The target is a bacterial DUF296 domain-containing protein.

Target sequence: MKSKLLNQTPRTFALVFDKGDEVTAKLLQFAKENQLKASYFTALGSFSKATLGFFERERKDYKRIEIEEQVEVMSLFGNLAKDESAQYKLHAHVVIGKSDGSAHGGHLLKGHVWPTLELFLTETSEQLQRRVDEETNLPLIAIEQ

Starting binder sequence: SAYVRYDLKDLEEDFKDVEEMVEEGDDKKSILDMADVVLEMMEDYKKKHPDNEEIKELLKDFLKFIEEVKNQ

The predicted pose of the binder on its target:
């Protein structure tokens, strides 16, 4: 993965992922290296394989949807925020297109890039915090009013 | 839902990917930053699966690997 700072206030970046990169780990690494505050991002490109998720309320866990073929990344939207332990948490949704033109979507659990993924990331001026929701056991964004 | 979920197989794959970074001669800071990401995921999995012995062994092996990288 290669990155370019596009703006300083707010910090904005172009991230270009290389063949074989796994998107989720590389985004978390980038957040640590740059000490990002909360951030949001969008991307498009291609995967050689991916794992999508659907959160199943009864299990409080994801049903995994394995994509074992080359796909187009038609949309990718997400954000980064720290939890109460100051660990970065990634939340991203994706729609992929298969070779027959069918579309499949879900939470992005893993995505292996081939040949490229182009991602634009904007840092926010304020922190956002994720807190574990006891009902779902998910680290949801917490907004204090 | 705002949660990214890893299973044990994903974490084993992530460990191998960090080992590959070492084998390909990636820069030490990059390796350790990625290792920190993987370590946090392993600790998070262990919290959710406190009785799983496989994650305890995987984490032990990964911590040993991190120390070897630091001493290079």
């Amino acid at each position: 993965m290669k990155s370019k700072l596009l703006n300083q206030t707010p910090r904005t970046f172009a991230l270009v992922f290389d063949k074989g990169d796994e998107v989720t780990a590389k985004l978390l690494q980038f957040a640590k290296e740059n000490q990002l505050k909360a951030s949001y991002f969008t991307a498009l490109g291609s995967f050689s394989k991916a794992t999508l998720g659907f959160f199943e309320r009864e299990r409080k866990d994801y049903k995994r949807i394995e994509i074992e073929e080359q796909v187009e990344v038609m949309s990718l939207f997400g954000n980064l925020a720290k939890d109460e332990s100051a660990q970065y948490k990634l939340h991203a949704h994706v729609v992929i297109g298969k070779s027959d033109g069918s579309a499949h979507g879900g939470h992005l659990l893993k995505g292996h890039v081939w040949p490229t993924l182009e991602l634009f990331l904007t840092e926010t001026s304020e922190q956002l915090q994720r807190r574990v929701d006891e009902e779902t056991n998910l680290p949801l964004i917490a907004i204090e009013q | 839902s705002a949660y990214v979920r890893y299973d044990l197989k994903d974490l084993e794959e992530d460990f191998k990917d960090v080992e590959e970074m070492v084998e390909e001669g990636d820069d030490k800071k990059s390796i350790l930053d990625m290792a920190d990401v993987v370590l946090e995921m392993m600790e998070d999995y262990k919290k959710k699966h406190p009785d799983n012995e496989e994650i305890k062994e995987l984490l032990k092996d990964f911590l040993k690997f991190i120390e070897e990288v630091k001493n290079q």

All structures and binding outcomes described here are computational predictions, and none has been measured.

## Round 1: V37E and E40L

Both mutations lay in the binder's second helix. Val37 had rested against the target's Leu28, Gln29 and Lys32, while Glu40 had formed a salt bridge with Lys32 and touched Gln87. The pair was expected to hurt binding badly, and the variant could not be placed reliably on the target. A charge beside the target's Leu28 and the loss of a salt bridge were both plausible costs.

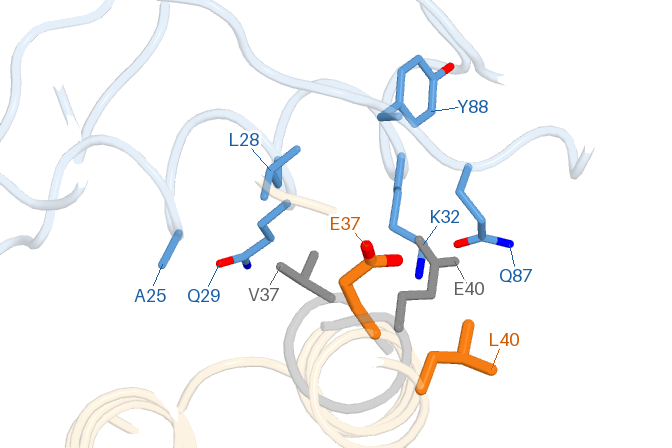
V37E and E40L, with old side chains in gray, new ones in orange and target residues, including Leu28, Lys32 and Gln87, in blue. Throughout, dashed lines are the polar contacts of just the one model drawn; the text follows the consensus of the predictions, so the two can differ.

## Round 2: E40Q and K47Q

E40Q neutralized the binder's partner for target Lys32, and K47Q changed a second-helix residue with no steady target contact. Predicted binding hardly moved, so the starting design stayed. Gln40 still touched target Gln87, while binder Asp36 paired with Lys32 and Val37 lost contact with it. The neighboring acid may have covered for the missing charge.

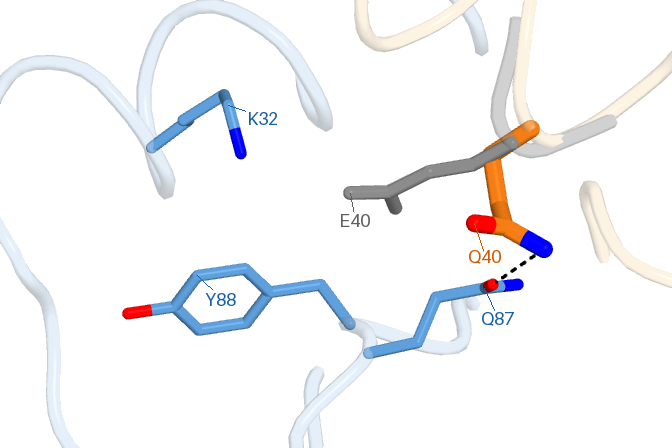
E40Q beside the target's Lys32, Gln87 and Tyr88.

## Round 3: D7T and M34A

In the binder's N-terminal loop, D7T removed an acid that had paired with target Arg64. In the second helix, M34A shortened a side chain lying against target Ala25, Lys26 and Gln29. Together they were expected to hurt. No dependable binding arrangement emerged, and this round alone could not separate lost charge from lost packing.

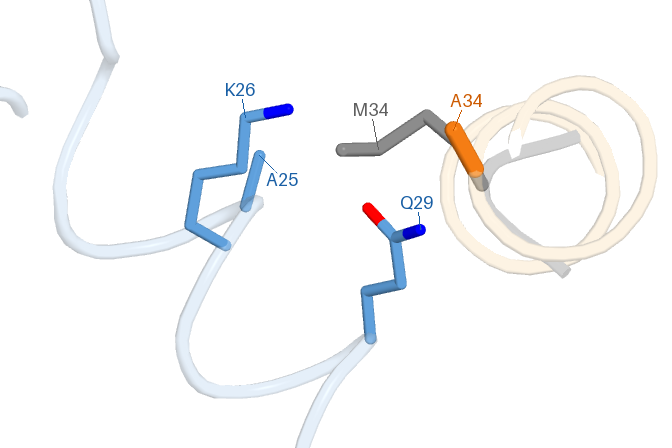
M34A with the target's Ala25, Lys26 and Gln29.

## Round 4: M21L and K29V

Met21, in the binder's first helix, had only grazed target Gln29, and Lys29, in its second, had grazed target Glu33. Replacing them was expected to hurt severely, and left the binder's position uncertain. Such faint contacts did not explain so large a loss.

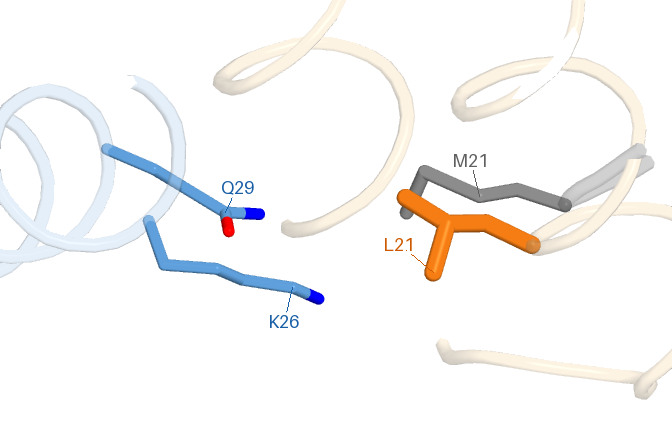
M21L near the target's Lys26 and Gln29.

## Round 5: A2G and M41I

A2G removed the loop side chain that had touched target His91, while M41I altered a second-helix residue at the edge of target Leu28. The prediction was that this would hurt binding. Gly2 only brushed the target's Leu138 and Pro139, and Ile41 had no lasting contact. Glycine may have loosened the loop, or the beta-branched isoleucine may have suited the helix less well.

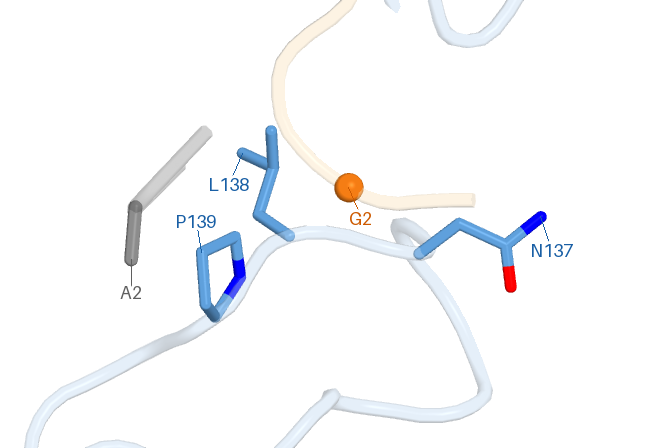
A2G near target Asn137, Leu138 and Pro139, with the old binder laid onto the new pose.

## Round 6: D7G and D44Y

Two binder acids were replaced: loop residue Asp7, which had paired with target Arg64, and second-helix residue Asp44, which had paired with target Lys89. The expected harm was large, and the complex could not be modelled with confidence. Giving up salt bridges in two separate parts of the interface was a possible cause, though neither mutation was tested alone.

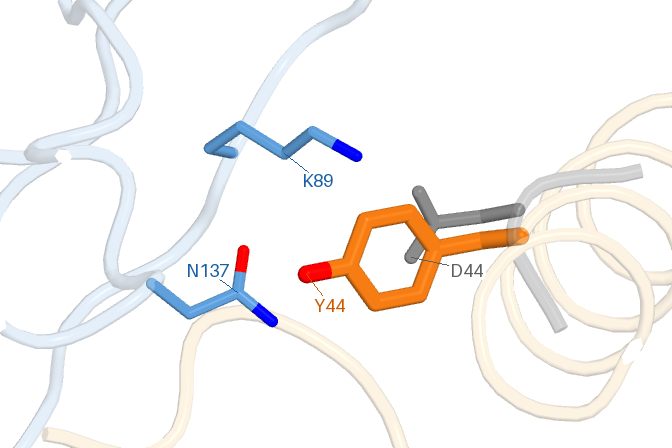
D44Y beside the target's Lys89 and Asn137.

## Round 7: Y3E and D10A

The binder's loop residue Tyr3 had lain against target Tyr62, Leu138 and Pro139. Its first-helix residue Asp10 had formed a salt bridge with target Arg64 and met Lys110 through packing and a backbone hydrogen bond. Mutating both was expected to hurt greatly. With no trustworthy placement to inspect, the likely reasons were a charge introduced at a largely nonpolar patch and an acid withdrawn from a basic one.

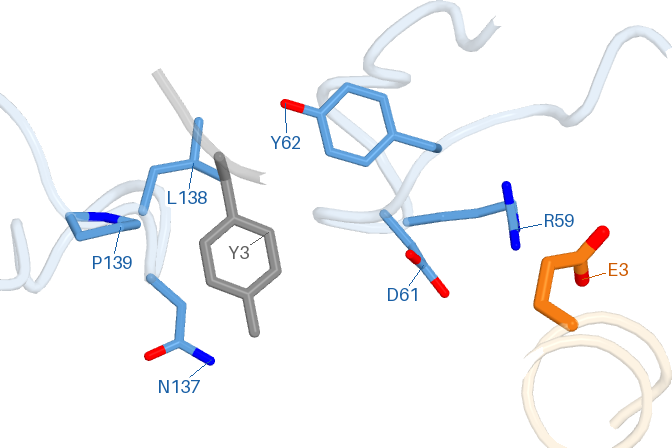
Y3E near target Tyr62, Leu138 and Pro139, with the variant laid onto the earlier design's pose.

## Round 8: V4I and D10H

V4I enlarged a binder loop residue that had lightly touched target Leu90 and Leu109, and D10H replaced the acid next to target Arg64 and Lys110. This combination was also expected to hurt badly, and its binding position was unresolved. The mildness of V4I pointed suspicion at the loss of Asp10, without proving it.

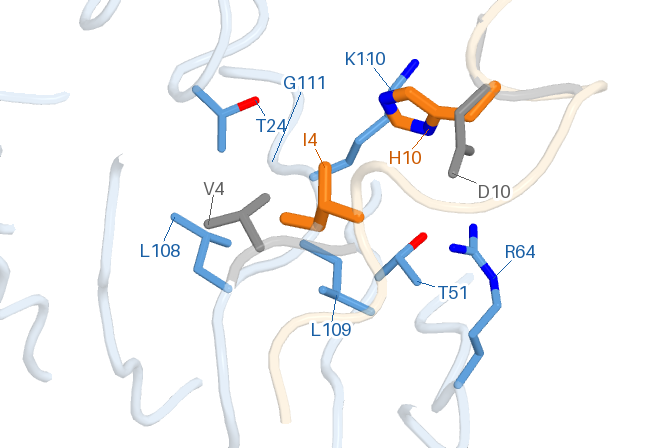
D10H and V4I near target Arg64, Leu109 and Lys110, with the variant laid onto the earlier design's pose.

## Round 9: D36G and E40L

These mutations removed both second-helix acids near target Lys32: Glu40, its salt-bridge partner, and Asp36, which had only just reached it. Binding was expected to suffer, and no clear pose formed. Unlike in round 2, neither position could supply a negative charge, which may have mattered. Glycine could also have weakened the helix.

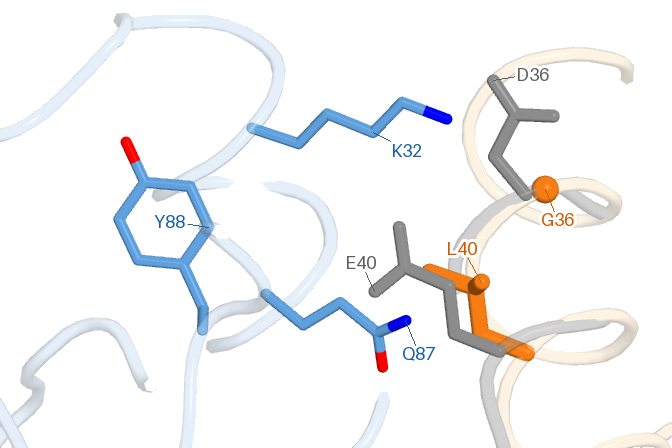
E40L and D36G with the target's Lys32, Gln87 and Tyr88.

## Round 10: Y3W and D10G

Y3W enlarged the binder ring that had met target Tyr62, Leu138 and Pro139, while D10G removed a partner of target Arg64. The two were expected to hurt, leaving the starting design as the best design so far. The variant could not be positioned reliably. Alanine, histidine and glycine at binder position 10 had now all accompanied losses, suggesting a need for the acid, although each came with a second mutation.

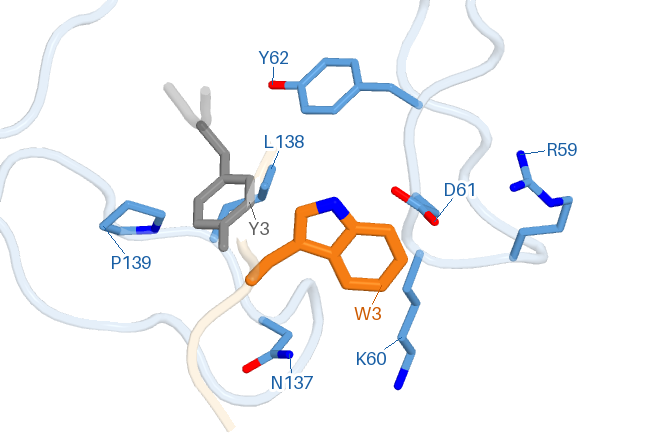
Y3W near target Tyr62, Leu138 and Pro139, with the variant laid onto the earlier design's pose.

## Round 11: D33T and M34A

In the second helix, binder Asp33 had pressed against the like-charged target Glu33, and Met34 had covered target Ala25, Lys26 and Gln29. The pair was expected to help, and it became the best design so far.

Thr33 nestled against the target's Gln29, Lys32 and Glu33, while Ala34 only skimmed Gln29. Relief of charge repulsion was the likeliest reason, since M34A had also appeared in the loss of round 3, but D33T was never isolated. The binder's loop changed too: Tyr6 gained contact with target Asp61, and Asp7 lost its bridge to Arg64, so that bridge appeared dispensable here.

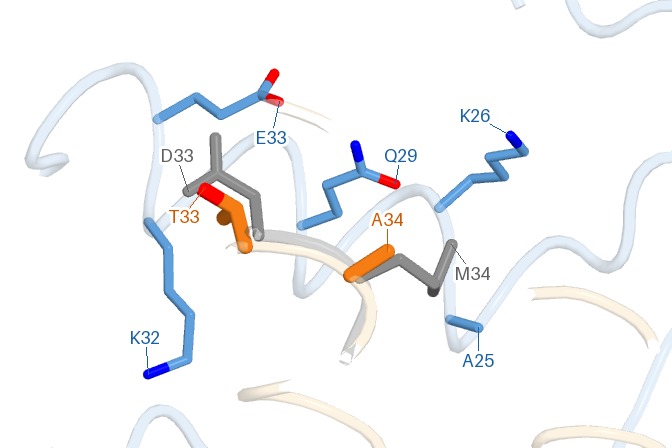
D33T and M34A with the target's Ala25, Lys26, Gln29, Lys32 and Glu33.

## Round 12: Y3N and D36Y

In the design now carrying Thr33 and Ala34, binder Tyr3 hydrogen-bonded to target His91 and lay against it and Pro139, while binder Asp36 paired with target Lys32. Replacing both was expected to hurt substantially. Asn3 moved to the target's Leu28 and Lys89 and hydrogen-bonded to the backbone of Tyr88 and Leu90, while Tyr36 found no steady partner. The new hydrogen bonds apparently could not make up for losing a ring and a salt bridge.

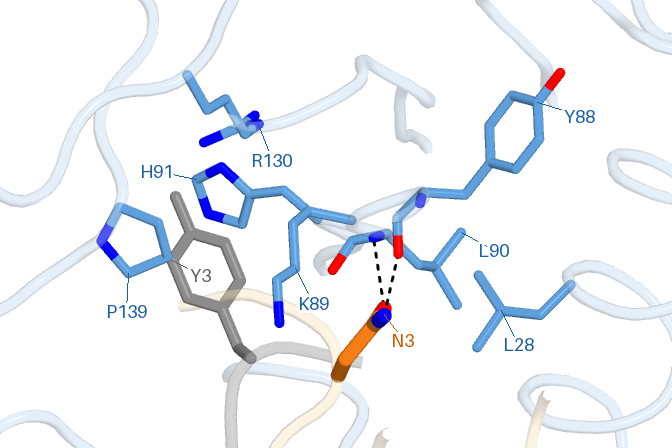
Y3N among the target's Leu28, Tyr88, Lys89, Leu90 and His91.

## Round 13: S1T and Y3F

S1T changed the binder's first residue, which had brushed target Lys89, and Y3F removed the hydroxyl from the ring beside target His91 and Pro139. They were expected neither to help nor to hurt, and were not kept. Thr1 grazed target Leu90, and Phe3 contacted His91, Leu138 and Pro139 without the hydrogen bond. The ring may have been sufficient, though compensation was possible: binder Asp7 regained its bridge to target Arg64, and Ser30 hydrogen-bonded to target Glu33.

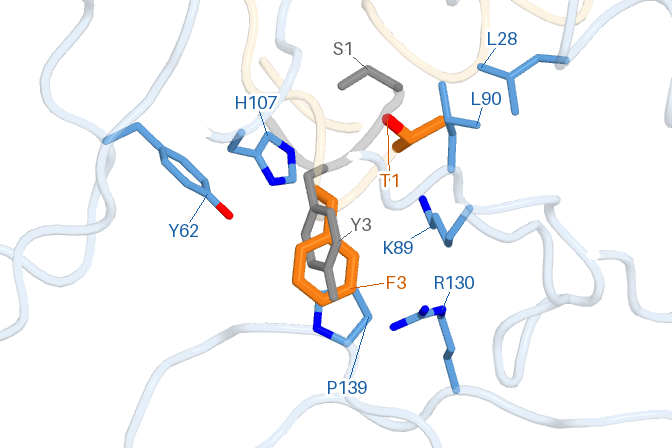
Y3F and S1T with the target's Tyr62, Lys89, Leu90 and Pro139.

## Round 14: A2V and D44S

Binder Ala2 had made slight contact with target Leu90, and Asp44 had formed a salt bridge with target Lys89. The mutations left expected binding about the same and were set aside. Val2 remained peripheral, and Ser44 held no regular contact. In the loop, Tyr6 took over contacts with target Thr24 and Lys110 as Arg5 lost its interactions there. The Lys89 bridge thus seemed expendable, at least alongside this rearrangement.

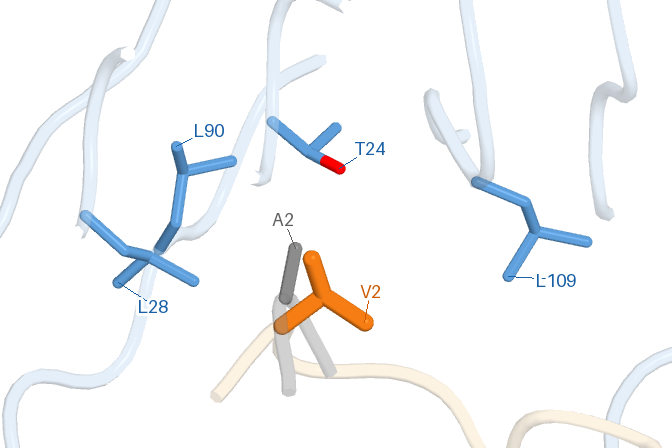
A2V near the target's Thr24, Leu28, Leu90 and Leu109.

## Round 15: Y3H and V37L

Y3H put a smaller, more polar ring at the loop position beside target His91 and Pro139. V37L lengthened the helix residue facing target Leu28, Gln29 and Lys32. The combination was expected to hurt. Leu37 kept the same neighbors, but His3 moved to target Lys89, and the binder's Tyr6 and Thr33 lost touch with target Asp61 and Gln29, respectively. Either poorer loop anchoring or crowding by leucine could have contributed.

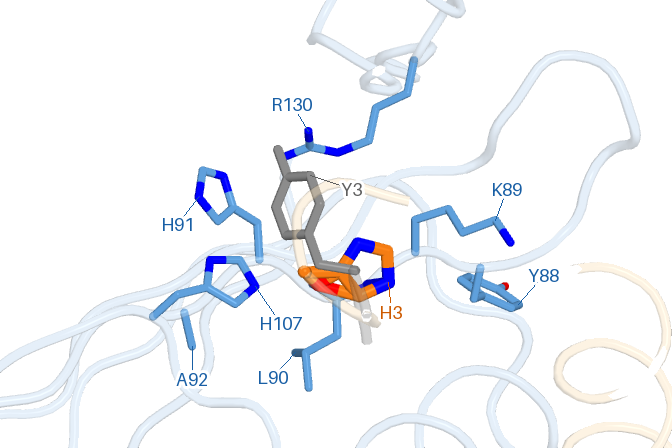
Y3H beside the target's Lys89, Leu90 and His91.

## Round 16: R5E and E40D

The binder's loop residue Arg5 had paired with target Glu22 and hydrogen-bonded to Thr24, but it also lay against the positively charged Lys110. R5E reversed its charge, while E40D shortened the helix acid facing target Lys32 and Gln87. These mutations were expected to help, and both joined the best design so far.

The pose shifted. Glu5 made a backbone hydrogen bond with target Arg64, hydrogen-bonded to His107 and rested on Leu109, while Asp40 preserved the contacts of Glu40. Binder Tyr3 returned to target Tyr62 and Asp7 to Arg64, although Asp10 lost its backbone hydrogen bond to Lys110. Removing a positive charge from this basic region probably let the loop settle better, but a contribution from E40D could not be excluded.

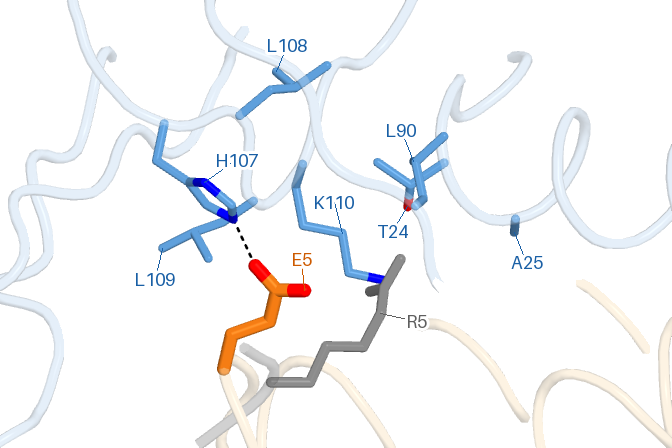
R5E with the target's Thr24, His107, Leu109 and Lys110.

## Round 17: Y3R and K48S

In the shifted pose, binder Tyr3 lay against target Tyr62, Asn137 and Leu138, while second-helix Lys48 had no consistent contact. No real change in binding was expected from replacing them, and neither mutation was carried forward. Arg3 stayed against the target's Asn137 and Leu138 and hydrogen-bonded to the backbone of Lys60 and Asn137. Ser48 remained unengaged, and binder Glu13 lost its bridge to target Lys49. Arginine's long side chain and hydrogen bonds may have stood in for the ring.

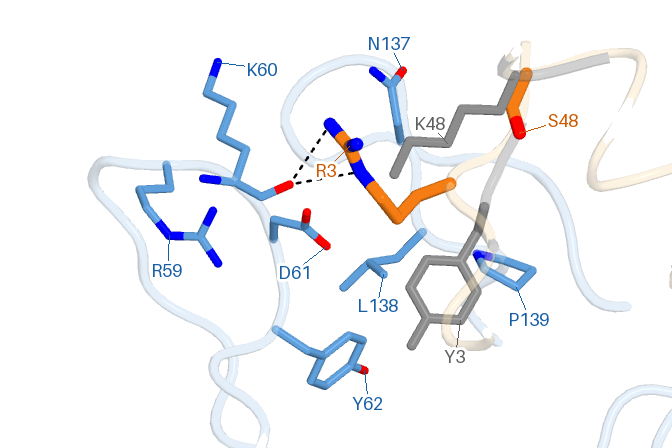
Y3R and K48S, with the target's Lys60, Tyr62, Asn137 and Leu138.

## Round 18: Y3H and E5K

Y3H altered the binder ring beside target Tyr62, Asn137 and Leu138, and E5K reversed the charge of the loop residue contacting target Arg64, His107 and Leu109. The pair was expected to hurt and was dropped. His3 touched only target Pro139. Lys5 kept the backbone hydrogen bond with Arg64 and met Tyr62, but lost His107 and Leu109. This fitted a preference against positive charge at position 5, although histidine at position 3 had also accompanied an earlier loss.

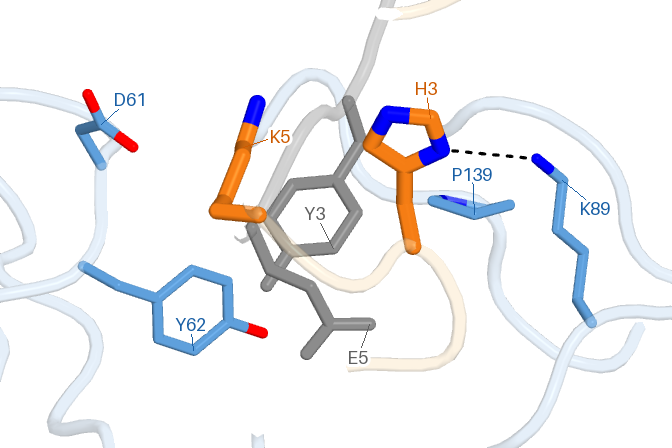
Y3H and E5K near target Tyr62, Lys89 and Pro139, with the old binder laid onto the new pose.

## The final design

The best design overall came from round 16 and carried R5E, D33T, M34A and E40D. It was predicted to bind far better than the starting design, and its interface was modelled with confidence.

Final binder sequence: SAYVEYDLKDLEEDFKDVEEMVEEGDDKKSILTAADVVLDMMEDYKKKHPDNEEIKELLKDFLKFIEEVKNQ

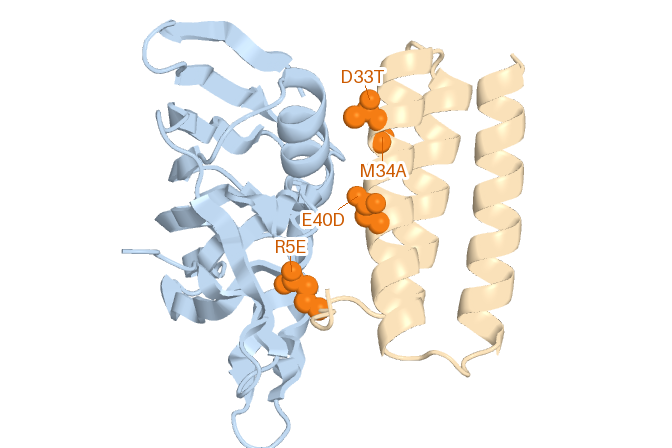
The whole final complex, with the target in pale blue, the binder in pale orange and side chains that differ from the start as orange spheres.

## What this target wants from a binder

The predictions favored an acidic N-terminal loop and first helix facing the target's basic residues. In the final model, binder Asp7 and Asp10 paired with target Arg64, Glu13 with Lys49, and Asp14 with Lys110. Every variant lacking Asp7 or Asp10 fared worse, while Glu13 and Asp14 went untested. At binder position 5, designs with glutamate were favored over those with arginine or lysine. Position 3 appeared to need a large side chain reaching the patch around target Leu138: tyrosine, phenylalanine and arginine were each compatible with unchanged predicted binding.

On the binder's second helix, the predictions favored neutral Thr33 opposite target Glu33, compact nonpolar Val37 against Leu28, and an acid at position 40 or 36 for Lys32. Alanine sufficed at position 34 alongside Thr33, and the bridge from Asp44 to target Lys89 looked optional in one setting.

The changes to avoid, on these predictions, were placing like charges together, removing both acids near target Lys32, charging binder position 37, and putting histidine, asparagine or glutamate at position 3. Binder Met21 and Lys29 also merited caution despite their faint contacts. Because every round changed two residues, each single-position preference remains an inference.